# Editing an antibody Fv against a Catovirus NFACT protein

The target is the NFACT RNA-binding domain-containing protein from Catovirus CTV1.

Target sequence: MKKYTIEQTETTYEIFCGQNAQENWDIISDSEQNDIWFHLEDNPSPHVVLKTQGKKMCNIDKKIIYYCACVCKENSKFAKMNTVKMIYTEIKNVTKGEEVGSVHTKKVKKMKV

Starting Fv, numbered sequentially along each chain: VH: QVQLVQSGAEVKKPGSSVKVSCKASGGSISSNAVSWVRQAPGQGLEWMGWIRPARGSRNYAQKFQGRVIITADESSNTAYMELNSLKSEDTAVYYCAKGPYQDPYTIFSSSSYLFAIWGQGTMVTVSS VL: DIVLTQTPLSLPVSLGDQASISCRSSQSLLVGDYGSYLHWYLQKPGQSPKLLIYKASNRESGVPDRFSGSGSGTDFTLKISRVEAEDLGVYFCSQNFFSTSITFGAGTKLELK

In silico complex, binder last:
Amino acid sequence: MKKYTIEQTETTYEIFCGQNAQENWDIISDSEQNDIWFHLEDNPSPHVVLKTQGKKMCNIDKKIIYYCACVCKENSKFAKMNTVKMIYTEIKNVTKGEEVGSVHTKKVKKMKV
Amino acid sequence: QVQLVQSGAEVKKPGSSVKVSCKASGGSISSNAVSWVRQAPGQGLEWMGWIRPARGSRNYAQKFQGRVIITADESSNTAYMELNSLKSEDTAVYYCAKGPYQDPYTIFSSSSYLFAIWGQGTMVTVSS
Amino acid sequence: DIVLTQTPLSLPVSLGDQASISCRSSQSLLVGDYGSYLHWYLQKPGQSPKLLIYKASNRESGVPDRFSGSGSGTDFTLKISRVEAEDLGVYFCSQNFFSTSITFGAGTKLELK
Repeated sequence: MKKYTIEQTETTYEIFCGQNAQENWDIISDSEQNDIWFHLEDNPSPHVVLKTQGKKMCNIDKKIIYYCACVCKENSKFAKMNTVKMIYTEIKNVTKGEEVGSVHTKKVKKMKV
Repeated sequence: QVQLVQSGAEVKKPGSSVKVSCKASGGSISSNAVSWVRQAPGQGLEWMGWIRPARGSRNYAQKFQGRVIITADESSNTAYMELNSLKSEDTAVYYCAKGPYQDPYTIFSSSSYLFAIWGQGTMVTVSS
Repeated sequence: DIVLTQTPLSLPVSLGDQASISCRSSQSLLVGDYGSYLHWYLQKPGQSPKLLIYKASNRESGVPDRFSGSGSGTDFTLKISRVEAEDLGVYFCSQNFFSTSITFGAGTKLELK
């Protein structure tokens, strides 16, 4: 499981990236409801979670959101593509699927990185 | 036991358009991606694109970008493929295919975009 | 696009023979511990294709156990231990490693000598 940190003012955000199907589920199980989950849209992808320390998504700087999406892309098979479609949502919207490492959610925000 | 039933054969002139339907029964059209795959006479299989109705996402093969439109109507449990600016080389059998059941909002799994269930095929002949 | 190269393109057999069909991918189809995203289909004369094997080695429900798939990454094999008349037709390998670029091999025609 890869770990990244990003500092803003006096807040240190932790970011976790799964390296296999089980770690992708473990990251979700270890997350809080307002933590933010990232994944490629419609493609195989590592799962990335930003630990928000209870902050809601609307209170997270967009630059941090962008950084997490880049972490997800960098660790995917799509790292070298010019632009990839990304999705993200709060962990409370994410449910484990049937297959290890799979998830489903109705509520996603979209971006490109 | 999902079944896919397609609309009947069509004869079209070059430059025109065709719209093929694919109705699901025994399960929801939204339970996995619906793909369109074609096969010219005596040739192999060629993927055209897919739609995920519940998520509103779709992708087209680069070869068909700008000519193909894939849609779905969840209320009628039917997917559609429209191919525009038809040429004689578009003469083919057009298949719809979908994966086995999965939650419509599954982000990705090993069964995503798998062609476990196929329609019977629709012959589209393009001739002047 | 990922190119799948099937060999042979035509495979004449007698009933009861063992048959072996190769599929080689232009790049690795392996996604960590998720497996290889290579699938096998049979198209019998006058019929729609039918899924036989998914993710290299998993038999689809209702497929006889005389069919087996093997391989990982770039090199894959479909074997039929004892060819029966109902097995005649064209076998295609396919990859969905990239959901934006699903491709098929050219096919291998299994036919009687």

All structures and outcomes here are computed predictions, with no experimental confirmation.

## Design 1: VH F108D

The VH F108D variant is predicted to bind far more weakly than its parent, the starting Fv. In CDR-H3, Phe108 rests against the target's Asp42–Pro44 loop, whereas the variant cannot be placed reliably. This parent may depend on the ring's broad surface, which a small, charged aspartate lacks. The edit is dropped.

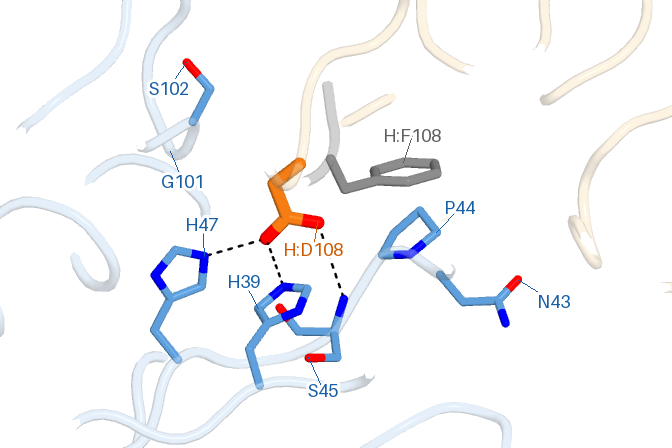
VH F108D, with the old side chain gray, the new one orange, and target residues including His39, Asn43 and Pro44 blue. These views use one predicted model apiece and draw its polar contacts as dashes; the text counts only contacts that most of the models share.

## Design 2: VL F98L

VL F98L is predicted to be a large impairment. Phe98 of CDR-L3 lies against target Phe78, and with leucine no dependable binding mode emerges. Leucine is also hydrophobic, so the ring's size or flat face probably matters. Phe98 stays.

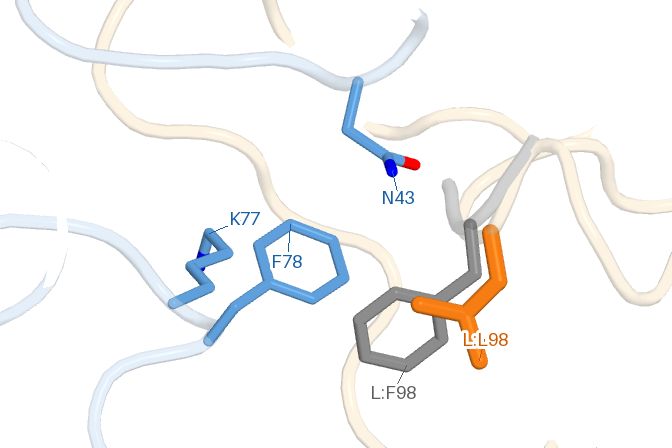
VL F98L with target Asn43, Lys77 and Phe78.

## Design 3: VH I107S/VL D33I

As a result of VH I107S/VL D33I, predicted affinity falls sharply. In CDR-H3, Ile107 nestles among target strand residues Trp37, His39, Ile87, Val103 and Thr105. In CDR-L1, Asp33 touches target Asn20 and hydrogen-bonds to the Ala21 backbone.

The variant's placement is uncertain. Serine would probably underfill the largely hydrophobic patch, and isoleucine cannot form a side-chain hydrogen bond, so either edit could be responsible. Neither is kept.

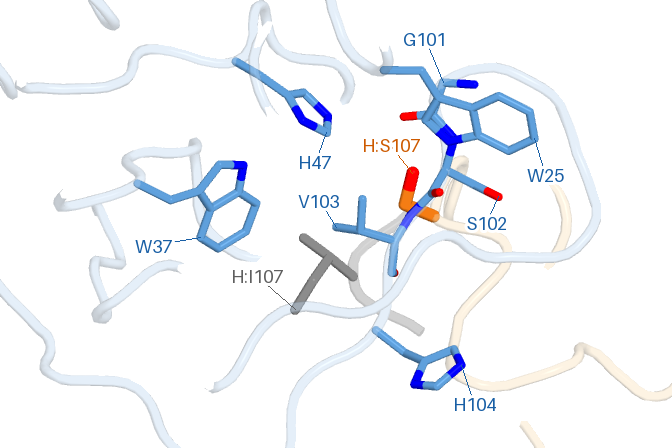
VH I107S laid onto the parent's pose, with target residues including Trp37, His47 and Val103.

## Design 4: VL G32D

Once VL G32D is made, the binder is expected to grip more tightly than the parent. Gly32 in CDR-L1 has no consistent target contact, while Asp32 forms a salt bridge with target Lys77. Pairing an acid with this loop lysine plausibly explains the gain, and the design becomes the parent.

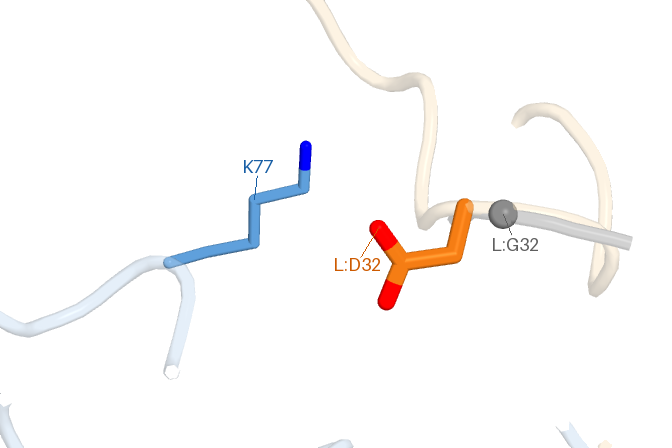
VL G32D with target Lys77.

## Design 5: VH S110H/VL D33Y

After VH S110H/VL D33Y, the binder is predicted to bind much more loosely. Ser110 of CDR-H3 hydrogen-bonds to target Glu99 through both backbone and side chain, while VL Asp33 bonds to the target's Ala21 backbone. Both small polar residues give way to rings, and no trustworthy pose shows which matters more. The parent stands.

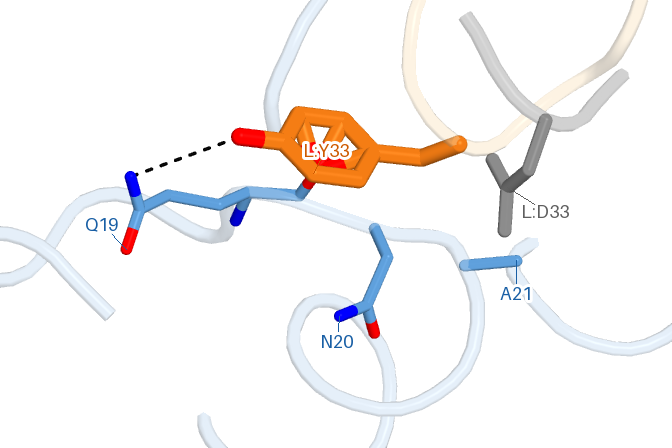
VL D33Y with target Gln19, Asn20 and Ala21.

## Design 6: VH S111N/VL D33Y/VL S101L

The takeaway for VH S111N/VL D33Y/VL S101L is that modelled binding deteriorates. VH 111 in CDR-H3 and VL 101 in CDR-L3 make no lasting target contact before or after. VL Tyr33 leans on target Gln19 and Asn20 but lacks the bond to Ala21. That loss may contribute, although VH Thr106 gains a hydrogen bond to target His104. The edits are discarded.

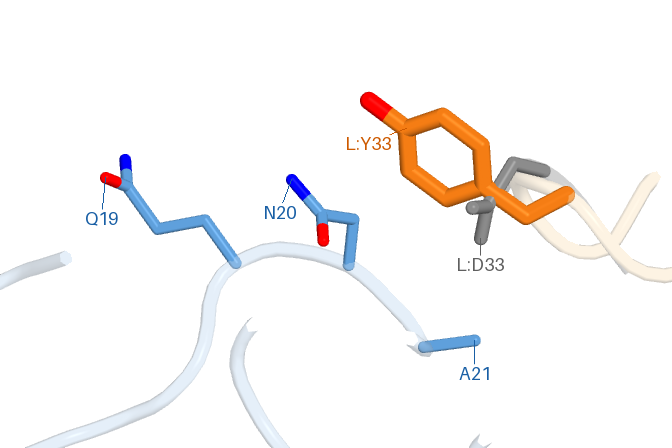
VL D33Y beside the target's Gln19–Ala21 stretch.

## Design 7: VH T106I/VL V31D

The VH T106I/VL V31D variant is computed to bind more strongly than the parent. In CDR-H3, Thr106 only grazes target Val103 and His104, whereas the larger Ile106 settles against His104. In CDR-L1, Val31 rests on target Pro44, while Asp31 merely brushes Pro44 and Lys77.

VL Tyr34 gains contacts with target Glu99 and Val100, and VL Phe98 with Lys77. These gains seem to outweigh losing the VL Asp32 salt bridge and the hydrogen bond from VH Tyr113 to target Asp42. Both edits enter the parent, their separate effects unknown.

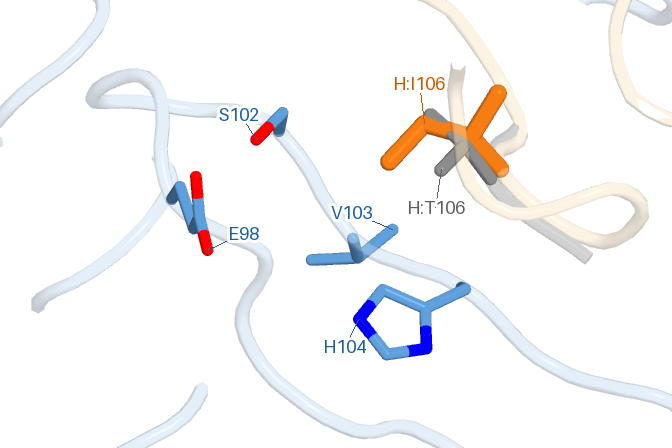
VH T106I with target Glu98, Ser102, Val103 and His104.

## Design 8: VL D33Y

VL D33Y alone is a predicted impairment. Tyrosine keeps contact with target Asn20 and Ala21 and adds Gln19, but gives up the hydrogen bond to the Ala21 backbone. In this parent, the extra surface apparently fails to repay that loss, even with VH Tyr113 bonding to target Asp42 again. The edit is not kept.

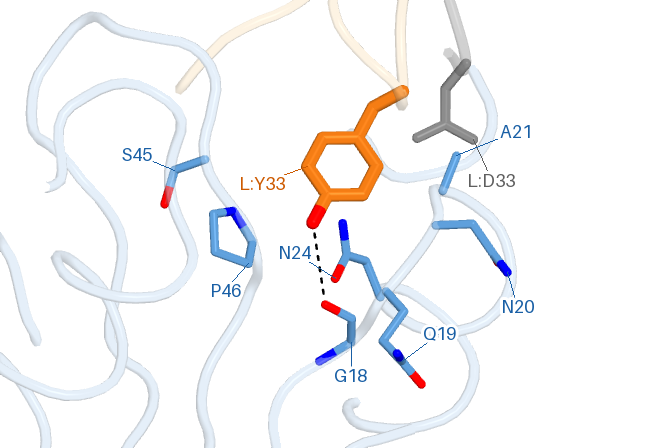
VL D33Y with target residues including Gln19, Asn20 and Ala21.

## Design 9: VL D33Y/T100S

With VL D33Y/T100S, computed affinity decreases. Tyr33 makes the same trade as before, and shortening Thr100 in CDR-L3 removes a faint contact with target Phe78. VL Tyr34 also loses its hold on target Ala21 and Val100. Serine offers no rescue, and the parent is unchanged.

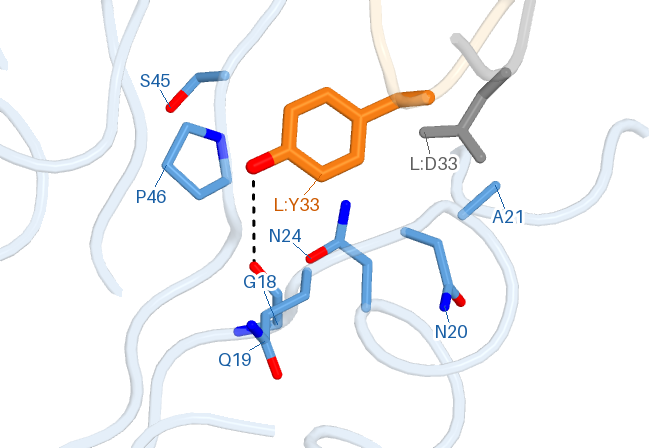
VL D33Y with target Gly18–Ala21, Asn24, Ser45 and Pro46.

## Design 10: VH F108D/VL D33Y/VL N96F

Once VH F108D/VL D33Y/VL N96F is made, the binder is predicted to hold the target more tightly. VH Phe108 rests on target Asn43 and Pro44, while Asp108 instead hydrogen-bonds to His39 and His47, suitable partners for a carboxylate. VL Tyr33 loses the Ala21 bond but now bonds to the target's Gly18 backbone and spreads across Gly18–Asn20, Asn24 and Pro46. In CDR-L3, Asn96 has no regular contact, and Phe96 just skims target Asp42. The salt bridge to Asp42 passes from VH Arg52 to VH Arg55.

F108D and D33Y each lower predicted binding when made alone, so context matters. Phe96 may reshape the loops, but no design isolates it. All three edits enter the parent.

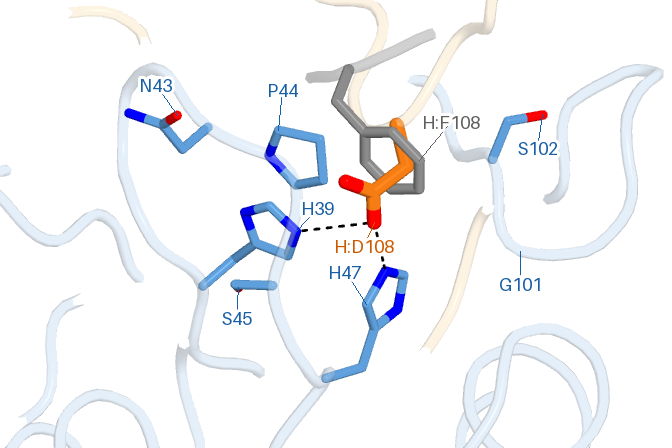
VH F108D with target residues including His39, Pro44 and His47.

## Design 11: VH S110M

After VH S110M, the binder is expected to bind more loosely. Methionine preserves the backbone hydrogen bond to target Glu99 but lacks the hydroxyl that makes serine's side-chain bond. That is the likely cost, and Ser110 stays.

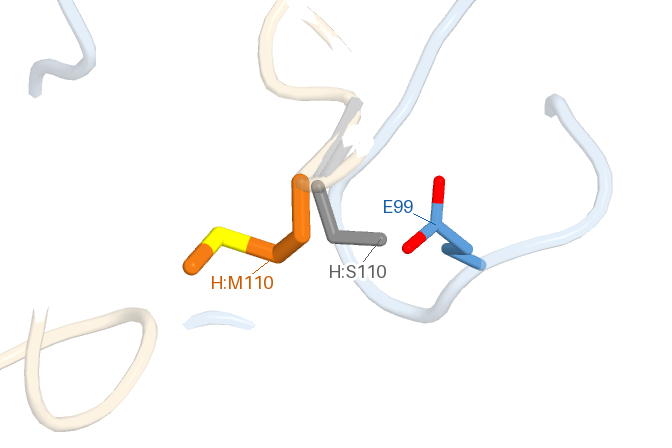
VH S110M with target Glu99.

## Design 12: VH S57R/VH Y105L/VL S99T

For VH S57R/VH Y105L/VL S99T, the takeaway is that predicted binding deteriorates greatly. In CDR-H2, Ser57 hydrogen-bonds to target Asp42, while Arg57 forms salt bridges with Glu41 and Asp42 but approaches the like-charged Lys85. In CDR-H3, Leu105 loses tyrosine's backbone-to-backbone bond with target Thr105. In CDR-L3, Thr99 retains serine's hydrogen bonding to target Asn43.

Repulsion or lost backbone pairing may outweigh the new salt bridges. None of the edits is kept.

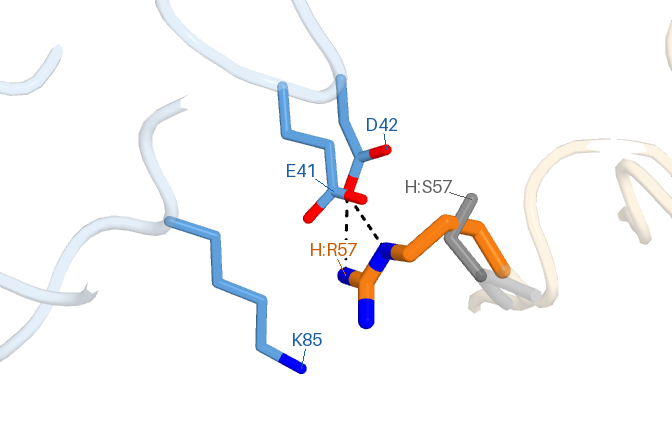
VH S57R with target Glu41, Asp42 and Lys85.

## Design 13: VL Y34N

The VL Y34N variant has far weaker modelled binding than the parent. Tyr34 of CDR-L1 lies against target Ala21, Pro44 and Gly101, and hydrogen-bonds to Asn24 and the Gly101 backbone. Asparagine seems too short to span these segments and engages only Val100. The binder shifts position, and the parent's salt bridge from VL Asp31 to target Lys77 breaks. Tyr34 stays.

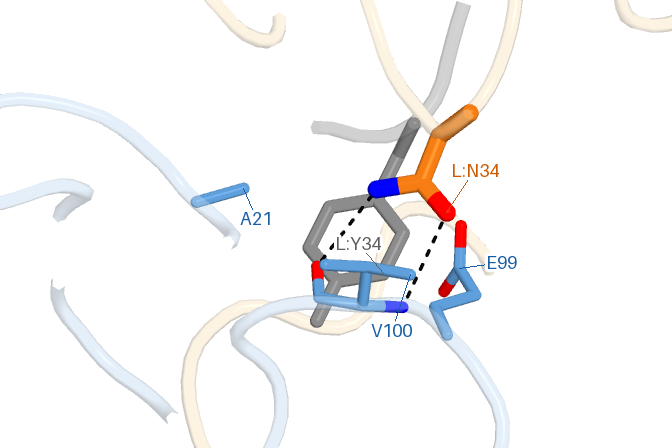
VL Y34N, with the parent laid onto the new pose, beside target Ala21, Glu99 and Val100.

## Design 14: VL Y37T/S99T

VL Y37T/S99T is computed to impair binding. Tyr37 of CDR-L1 rests on target Pro44, a contact the shorter threonine loses. VL Thr99 gains a bond to the target's Asp42 backbone but keeps only part of serine's hold on Asn43. A looser fit around this loop may outweigh a new salt bridge from VL Lys55 to target Glu99. The parent stands.

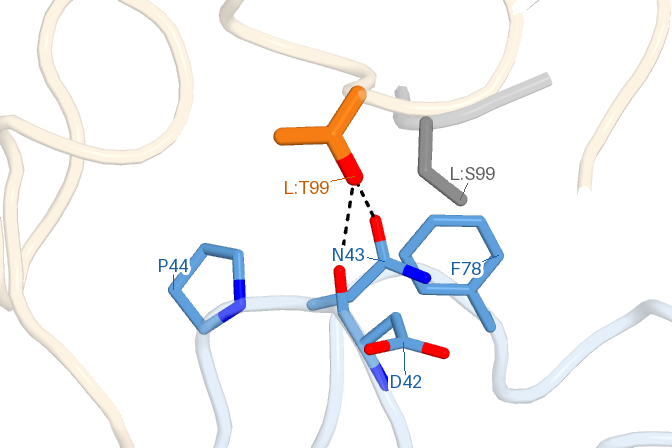
VL S99T with target Asp42, Asn43, Pro44 and Phe78.

## Design 15: VH Y105E/VH D108G/VL Y34L

As a result of VH Y105E/VH D108G/VL Y34L, predicted affinity drops steeply. VH Glu105 loses backbone pairing with target Thr105, VH Gly108 has no side chain to bond with target His39 and His47, and VL Leu34 retains only the contact with target Pro44. Each position sheds hydrogen bonding, so all may contribute. The edits are dropped.

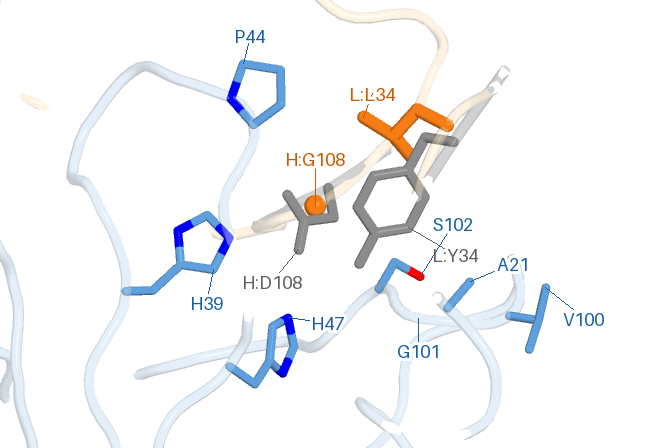
VL Y34L and VH D108G with target residues including Ala21, His39, Pro44 and His47.

## Design 16: VH Y105Q/S109A

After VH Y105Q/S109A, the binder is predicted to bind far more loosely. In the parent's CDR-H3, Tyr105 pairs with the target's Thr105 backbone and Ser109 hydrogen-bonds to target Glu99. Alanine removes that hydroxyl, and glutamine may support the loop less well, but the variant's pose is too uncertain to tell. Neither edit is kept.

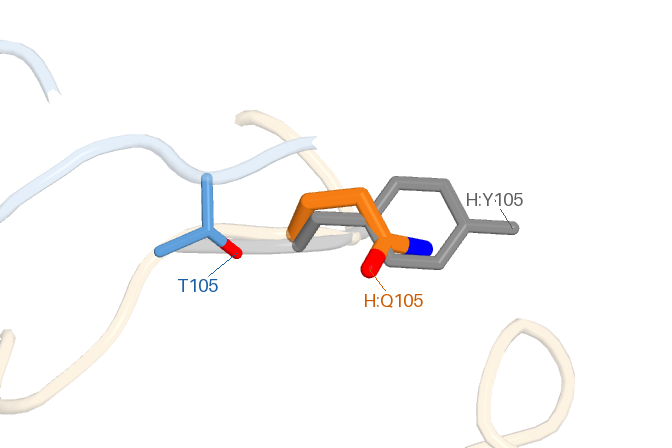
VH Y105Q with target Thr105.

## The final design

Design 10 is the best overall, with far stronger predicted binding than the start. It carries VH T106I/F108D and VL V31D/G32D/D33Y/N96F.

Final sequence: VH: QVQLVQSGAEVKKPGSSVKVSCKASGGSISSNAVSWVRQAPGQGLEWMGWIRPARGSRNYAQKFQGRVIITADESSNTAYMELNSLKSEDTAVYYCAKGPYQDPYIIDSSSSYLFAIWGQGTMVTVSS VL: DIVLTQTPLSLPVSLGDQASISCRSSQSLLDDYYGSYLHWYLQKPGQSPKLLIYKASNRESGVPDRFSGSGSGTDFTLKISRVEAEDLGVYFCSQFFFSTSITFGAGTKLELK

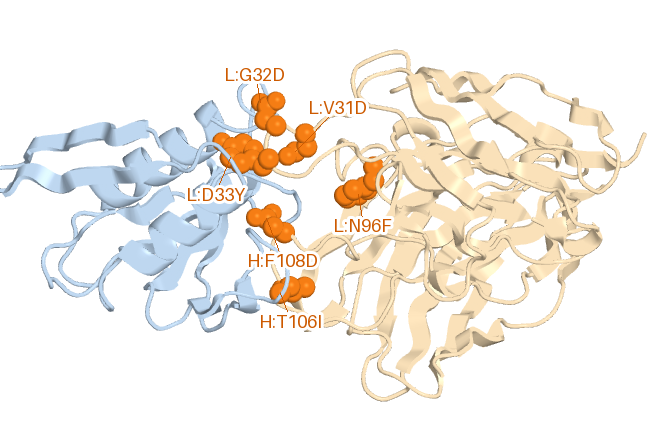
The final complex, with the target pale blue, the binder pale orange, and side chains that differ from the start as orange spheres.

## What this target wants

In VH, the predictions favor hydrophobic side chains at 106 and 107 against the target's strands, with Tyr105 pairing backbones with target Thr105. Small hydroxyl residues at 109 and 110 suit target Glu99, while Arg55 and Ser57 engage target Asp42.

In VL, they favor aromatic rings: Tyr34 spanning target Ala21, Pro44 and Gly101, Tyr37 on Pro44, and Phe98 on Phe78. An acid at 31 or 32 complements target Lys77, and Ser99 hydrogen-bonds to target Asn43.

VH Asp108, facing the target's histidines, and VL Tyr33, along its Gly18 loop, are favored only in the design that combines them with VL Phe96. The predictions argue against adding either alone, replacing VL Tyr34 or Phe98 with smaller residues, or putting bulk at VH 110.